# Side-chain swaps in an antibody Fv against a VRR-NUC domain protein

The target is a VRR-NUC domain-containing protein from unclassified Spirochaetota.

Target sequence: MTPEGKVKKRVKDLLSEYGADMYSHWPVINGMGAPSLDMIGCFKGRFIAVETKAGTKTFTERQKITAERIMSAGGKVILVNDVSGFDDLKEWLESVNSQGNEKHSPPSKESK

Starting Fv, numbered sequentially along each chain: VH: QVQLLESGAVLARPGTSVKISCKASGFTLSSYSMHWVKQRPGQGLEWIGGNIQIFDKIMYDPKFQGRVTITADTSTSTVFMELSSLRSEDTAVYYCARERHSSLYYWGQGTLVTVSS VL: DIQMTQSPSSLSASVGDRVTITCKASQDIYGELSWYQQKPEKAPKSLIYYAKSLADGVPSRFSGSGSGTDYTLTISSLQPEDFATYYCLQNNAYPLTFGGGTKVEIK

Modelled complex:
Amino acid sequence: MTPEGKVKKRVKDLLSEYGADMYSHWPVINGMGAPSLDMIGCFKGRFIAVETKAGTKTFTERQKITAERIMSAGGKVILVNDVSGFDDLKEWLESVNSQGNEKHSPPSKESK
Amino acid sequence: QVQLLESGAVLARPGTSVKISCKASGFTLSSYSMHWVKQRPGQGLEWIGGNIQIFDKIMYDPKFQGRVTITADTSTSTVFMELSSLRSEDTAVYYCARERHSSLYYWGQGTLVTVSS
Amino acid sequence: DIQMTQSPSSLSASVGDRVTITCKASQDIYGELSWYQQKPEKAPKSLIYYAKSLADGVPSRFSGSGSGTDYTLTISSLQPEDFATYYCLQNNAYPLTFGGGTKVEIK
Repeated sequence: MTPEGKVKKRVKDLLSEYGADMYSHWPVINGMGAPSLDMIGCFKGRFIAVETKAGTKTFTERQKITAERIMSAGGKVILVNDVSGFDDLKEWLESVNSQGNEKHSPPSKESK
Repeated sequence: QVQLLESGAVLARPGTSVKISCKASGFTLSSYSMHWVKQRPGQGLEWIGGNIQIFDKIMYDPKFQGRVTITADTSTSTVFMELSSLRSEDTAVYYCARERHSSLYYWGQGTLVTVSS
Repeated sequence: DIQMTQSPSSLSASVGDRVTITCKASQDIYGELSWYQQKPEKAPKSLIYYAKSLADGVPSRFSGSGSGTDYTLTISSLQPEDFATYYCLQNNAYPLTFGGGTKVEIK
């Protein structure tokens, strides 16, 4: 297993703990050359994108542009490598999971 | 152990510039976002700007755009903030902070800048 | 820019009281909200991150709640060392923006 593949497995294992509440997709680049992040998903109404890298590597220049666009649109972006990011992903998932107890309906006005 | 040590207090005249530093230890500077925050005497907290790690980009609050320059020196593990064309309203404490969990989790002790005529 | 409206601006309470402080964002910030405590002549101290998670070393009498645009910091039983000014901060969009602060005074 490649070094980056080990990071991906760690992330996949973590996401799997949330069952059906975590919709995840690991896109394959479609040949049009569009930049992508390793994983995109939806967790309890929140868009999440996760990039995995080996060692201390970070986003490529193309990925920085993609990440900025996702965040500007209201999505969450987390980079996970061997030295940082995994704990932040774990804590973010726990935080969003506890918010789901409020029965928030994604992209709809809450009746109050 | 994460520590942020800021440079000492500064007394400056209007129209001059000041450059303050924040020396980081206990982590690799380039792996985390570093921020600067202003607090005028008796007032609240204002975000000035930061070196945003995931974008490798310096971002500023528009209120400070054009007068503030944030830089970093990874070889000395130090971030800097330079404020030009000083005015009396620039008298404040300036904090550096390191991001963790989308929060300003670790703080420097603050640098008092006093601008007096 | 996301406006953070923090209330009240100040309050007085007795030791043992339950204290609540609110922050309202001008748009959804998706739980990207943190709380800070600042005592006179000191740097802010992190209390809560991701709206609800307790920072290291913070007593369990502090808690955070809320989602969307409305967030609350609660001190379940106020202690003498809790007199301070409290701030919220959103980090969902740049520029980062703080609430105006809440000064908590102990009677």

Every structure and binding outcome here comes from computation, not from experiment.

## CDR-H3 and the light-chain loops

The first step pairs VH His101→Lys with VL Lys52→Asn. The histidine hydrogen-bonds to target Asp88 and packs on Glu91, while the lysine reaches the backbone of target Ser98 and rests on Gln99. The variant ranks worse than the starting design, which remains the incumbent. No reliable pose emerges, so neither swap can be singled out.

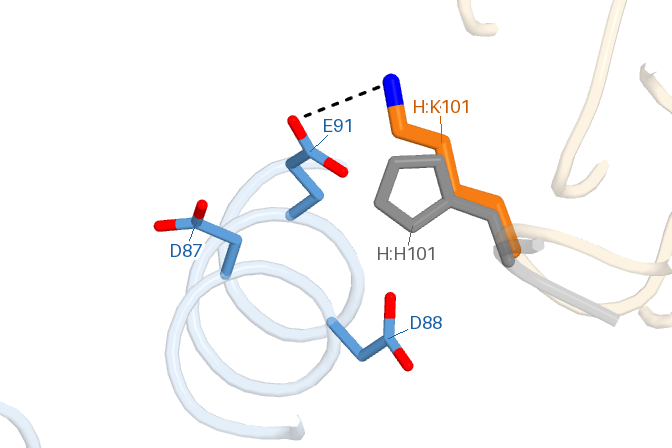
VH His101→Lys near target Asp87, Asp88 and Glu91, with the old side chain gray, the new one orange and target residues blue. Here and below, any dashes link polar atoms that lie close in one sampled model; a bond that most other predictions lack is treated as absent in the text.

Next come VL Glu32→Trp and VL Tyr94→Trp. Glu32 forms salt bridges with the target's strand residues Arg46 and Lys76, whereas Tyr94 only grazes target Met71. This pair ranks far worse, and its binding mode is uncertain. Losing the acid between two positive charges is a likely cost.

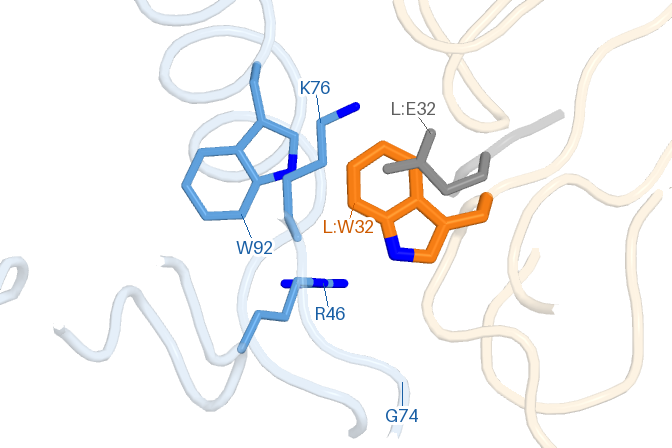
VL Glu32→Trp beside target Arg46, Lys76 and Trp92.

VH Ser102→Leu replaces a hydrogen-bond partner of target Lys76, and VL Asn92→Pro replaces a residue that brushes target Arg46 and Met71. The design ranks worse, with no dependable placement. Leucine lacks serine's hydroxyl and proline may constrain CDR-L3, so either could be responsible.

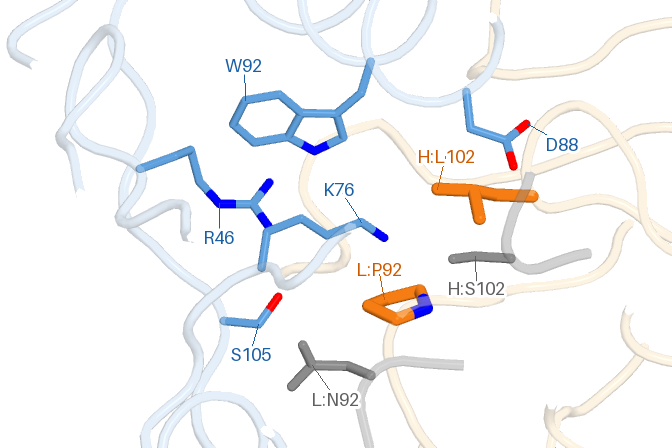
VH Ser102→Leu and VL Asn92→Pro with target Arg46, Lys76, Asp88 and Trp92.

## CDR-H2 and the helix it faces

VH Phe55 lies against the target's helical Ala67, Glu68 and Met71, and VL Gly31 just reaches target Gln99. A step combining VH Phe55→Tyr and VL Gly31→Arg ranks far worse. The pose is unresolved, leaving open whether the added hydroxyl or the long side chain in place of glycine matters more.

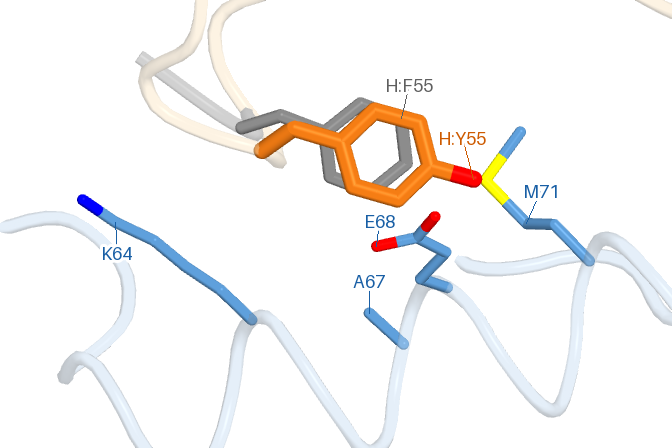
VH Phe55→Tyr against target Lys64, Ala67, Glu68 and Met71.

The same positions then take VH Phe55→Gly and VL Gly31→Glu. Again the result ranks far worse and cannot be placed with confidence. Glycine offers no side chain to pack on the helix. Both variants also give up VL Gly31, however, which may tolerate little bulk.

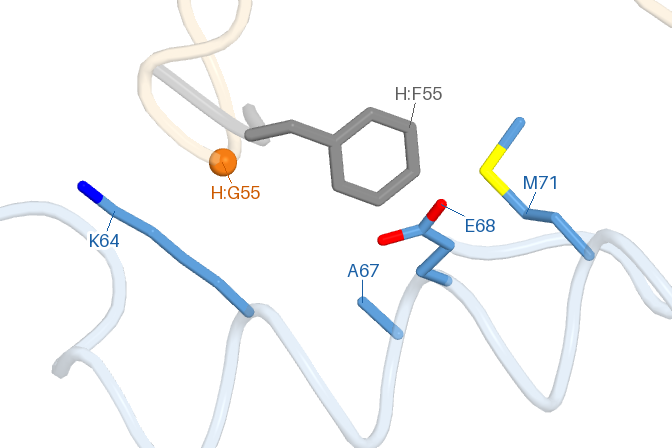
VH Phe55→Gly, laid onto the earlier design's pose, with target Lys64, Ala67, Glu68 and Met71.

VH Phe55→Trp enlarges the ring on that helix and comes with VL Tyr50→Leu. In CDR-L2, Tyr50 hydrogen-bonds to target Lys76 and Asp88, makes a backbone hydrogen bond with Ser95, and packs on Lys76, Glu91, Trp92 and Ser95. The combination ranks far worse, without a trustworthy pose. Leucine has neither the ring nor the hydroxyl that serve this network, though the tryptophan may also fit poorly.

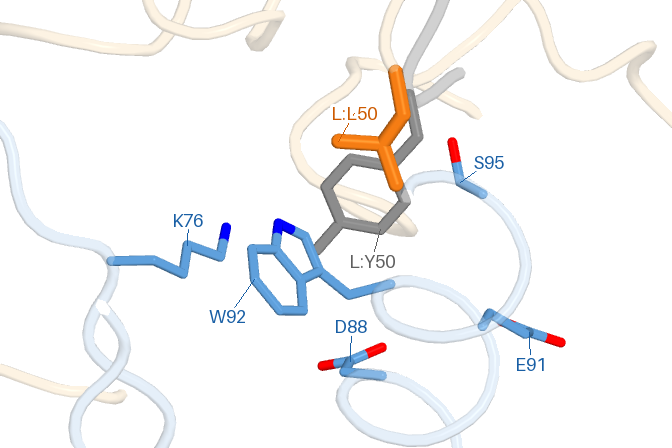
VL Tyr50→Leu among target Lys76, Asp88, Glu91, Trp92 and Ser95.

Another step joins VH Phe55→Val, at the same helix contact, to VL Tyr30→Trp. Tyr30 packs on target Arg46 and shares a backbone hydrogen bond with it. This design ranks better and becomes the incumbent.

VH Val55 keeps target Ala67 and Glu68 but gives up Met71, while VL Trp30 covers both Gly45 and Arg46. Elsewhere, VL Glu32 gains a hydrogen bond to target Trp92, VL Asn92 gains one to Arg46, and VL Lys52 slips off Gln99. A compact side chain on the helix and a broader ring in CDR-L1 may seat the Fv better, but their shares cannot be separated.

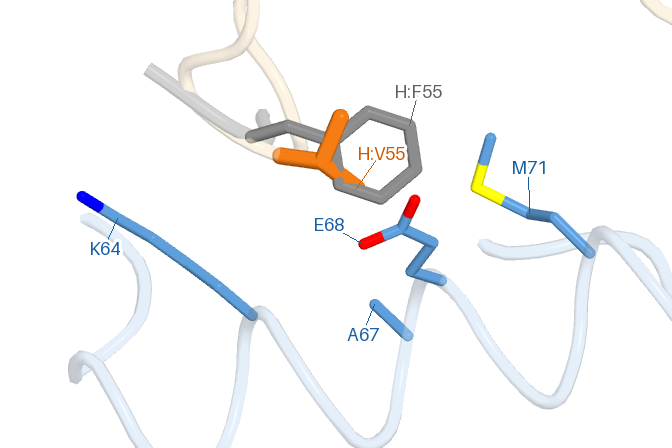
VH Phe55→Val facing target Lys64, Ala67, Glu68 and Met71.

## The target's basic pair and acidic helix

VL Glu32→Thr removes the acid that bridges target Arg46 and Lys76 and bonds to Trp92. Its companion, VL Lys52→Ser, alters a residue now only skimming target Ser95, Ser98 and Gln99. Against the new incumbent, the variant ranks far worse and has no settled pose. The lost salt bridges seem the likelier cause.

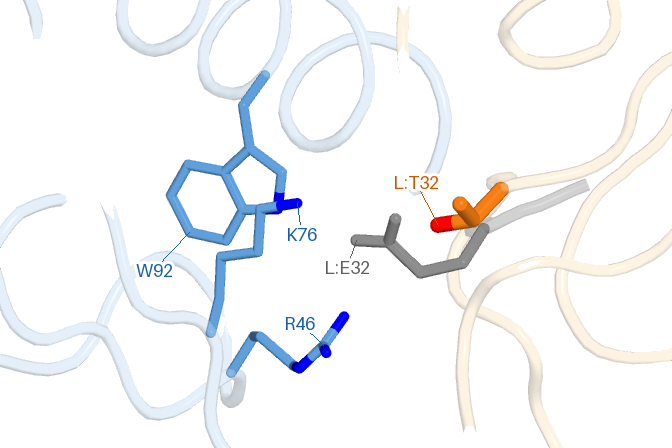
VL Glu32→Thr next to target Arg46, Lys76 and Trp92.

VL Glu32→Ile changes the same acid, this time alongside VL Tyr49→His, a framework position that packs on and hydrogen-bonds to target Glu91. The design ranks far worse. Ile32 hardly reaches target Arg46 or Lys76, His49 keeps the hydrogen bond but loses the packing, and VH His101 loses its bond to target Asp88. Aromatic, polar and aliphatic replacements for VL Glu32 have all fared badly, which suggests that its charge matters.

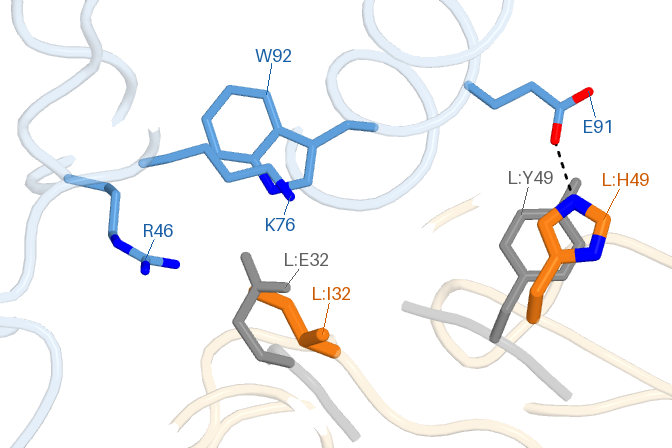
VL Glu32→Ile and VL Tyr49→His with target Arg46, Lys76, Glu91 and Trp92.

VL Tyr50→Asp replaces the ring that links target Lys76 to the helix running through Asp88 and Ser95. With it comes VL Ser53→Ala, at a faint contact with target Glu91. The pair ranks far worse, and the pose is unreliable. A short acid probably cannot fill the tyrosine's space, and it would sit near two target acids.

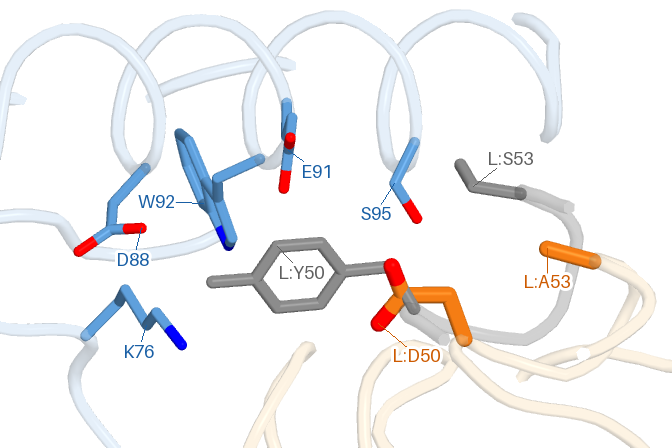
VL Tyr50→Asp amid target Lys76, Asp88, Glu91, Trp92 and Ser95.

The next swaps are VH His101→Arg, at the contact with target Asp88 and Glu91, and VL Trp30→Ser, over target Gly45 and Arg46. Together they rank far worse, with no clear binding mode. Serine presumably leaves the CDR-L1 patch uncovered. Neither variant with a long cation at VH 101 has helped, despite the neighboring acids, though each carries a second swap.

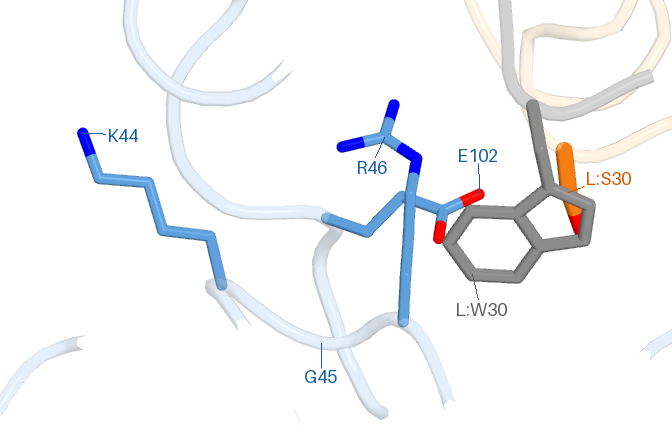
VL Trp30→Ser near target Lys44, Gly45 and Arg46.

## Around the rim of the interface

VH Val55→Ile and VL Asn92→Gln each add one carbon. The valine packs on target Ala67 and Glu68, and the asparagine hydrogen-bonds to target Arg46. The result ranks better, and both swaps pass into the incumbent. The new residues keep the same partners, so the contacts do not explain the gain, although a closer fit is plausible.

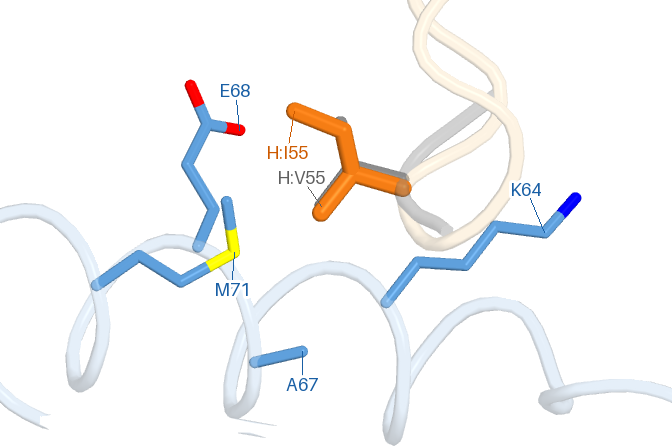
VH Val55→Ile against target Lys64, Ala67, Glu68 and Met71.

VH Asp56→Asn neutralizes a residue that forms a salt bridge with target Lys64 but also sits near the like-charged Glu61. It is paired with VL Tyr49→Trp, at the contact with target Glu91. This step ranks worse. Trp49 preserves both packing and hydrogen bonding, while Asn56 still touches Lys64 without the salt bridge. That bridge may be worth more than relief from the nearby repulsion.

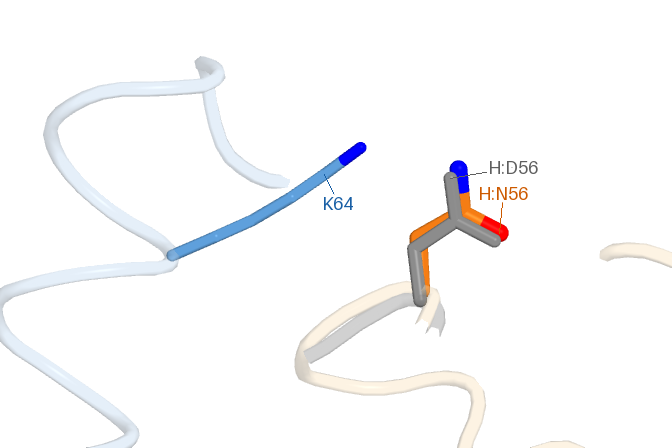
VH Asp56→Asn beside target Lys64.

In CDR-L2, VL Lys52→Asn is combined with VL Ser53→Arg. In the incumbent, Lys52 bonds to the backbone of target Ser98 and rests on Gln99, and Ser53 scarcely meets Glu91. The variant ranks better and takes over as incumbent.

Asn52 hydrogen-bonds to target Ser95 and Ser98, Arg53 forms a salt bridge with Glu91, and both pack on Ser95. A short amide and a long cation appear to suit this polar, acidic helix. The same asparagine was part of the first step, which ranked worse, so its value may depend on its companions.

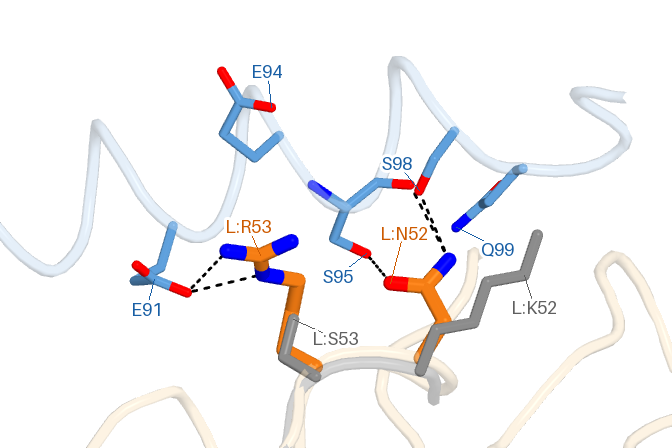
VL Lys52→Asn and VL Ser53→Arg along target Glu91, Ser95, Ser98 and Gln99.

VL Trp30→Gly takes the ring off target Gly45 and Arg46, while VL Arg53→Asn replaces the partner of target Glu91 and Ser95. The design ranks far worse and yields no convincing pose. Losing the salt bridge probably contributes, and the result echoes the earlier variant with a small residue at VL 30.

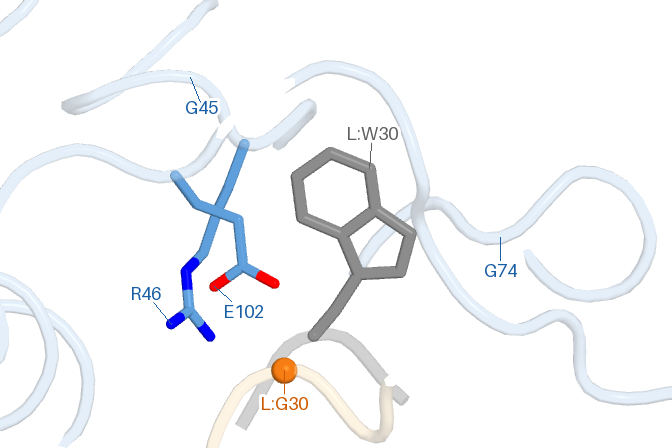
VL Trp30→Gly near target Gly45 and Arg46.

VL Tyr50→Arg replaces the hydrogen-bond partner of target Lys76 and Asp88, and VL Gln92→Leu replaces that of target Arg46. The incumbent stays, as this pair ranks far worse. Arg50 gains a salt bridge with target Glu91 and still packs on the helix, but it loses the tyrosine's hydrogen bonds and brings positive charge close to Lys76. Leu92 only brushes Arg46, and VH His101 shifts its bond from target Asp88 to Glu91. The new contacts apparently cannot repay the disrupted network.

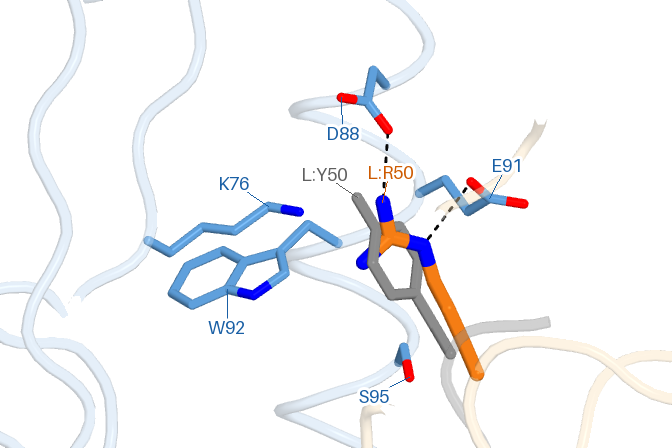
VL Tyr50→Arg among target Lys76, Asp88, Glu91, Trp92 and Ser95.

## The whole interface

The best design carries VH Phe55→Ile together with VL Tyr30→Trp, Lys52→Asn, Ser53→Arg and Asn92→Gln. It ranks far better than the start, and its interface is predicted with confidence.

Final Fv: VH: QVQLLESGAVLARPGTSVKISCKASGFTLSSYSMHWVKQRPGQGLEWIGGNIQIIDKIMYDPKFQGRVTITADTSTSTVFMELSSLRSEDTAVYYCARERHSSLYYWGQGTLVTVSS VL: DIQMTQSPSSLSASVGDRVTITCKASQDIWGELSWYQQKPEKAPKSLIYYANRLADGVPSRFSGSGSGTDYTLTISSLQPEDFATYYCLQNQAYPLTFGGGTKVEIK

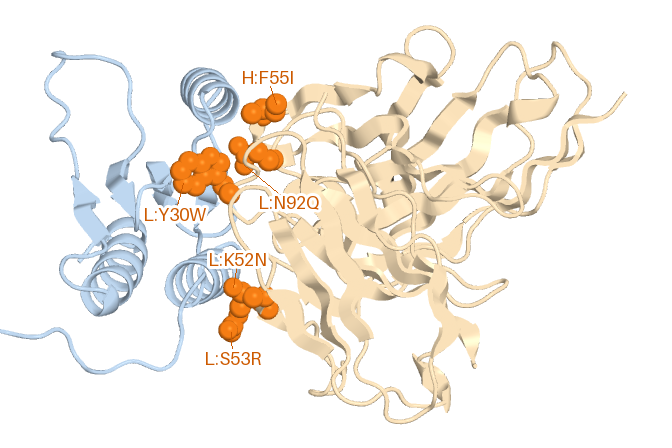
The final complex, with the target pale blue, the Fv pale orange and side chains that differ from the start shown as orange spheres.

Every step changes two residues, so the preferences at single positions are inferences. At the center, the predictions favor an acid at VL 32 between target Arg46 and Lys76, and a tyrosine at VL 50 that both packs and hydrogen-bonds. VH His101 and Ser102 support them by bonding to target Asp88 and Lys76, respectively, while VL Tyr49 holds Glu91.

On the heavy-chain side, the favored pattern is a branched aliphatic residue at VH 55, with VH Ile54 packing on target Phe59, Met71 and Val77. VH Asp56 pairs with target Lys64, and VH Lys57 with Glu68. At the light-chain rim, the predictions favor a large aromatic at VL 30, an amide at VL 92 for target Arg46, and asparagine with arginine at VL 52 and 53.

They disfavor neutralizing VL Glu32 or VH Asp56, replacing VL Tyr50 and shrinking VL Trp30, and they give no support to enlarging VL Gly31. Added positive charge looks useful where it reaches target Glu91 from the edge, but not where it displaces an existing hydrogen-bond network.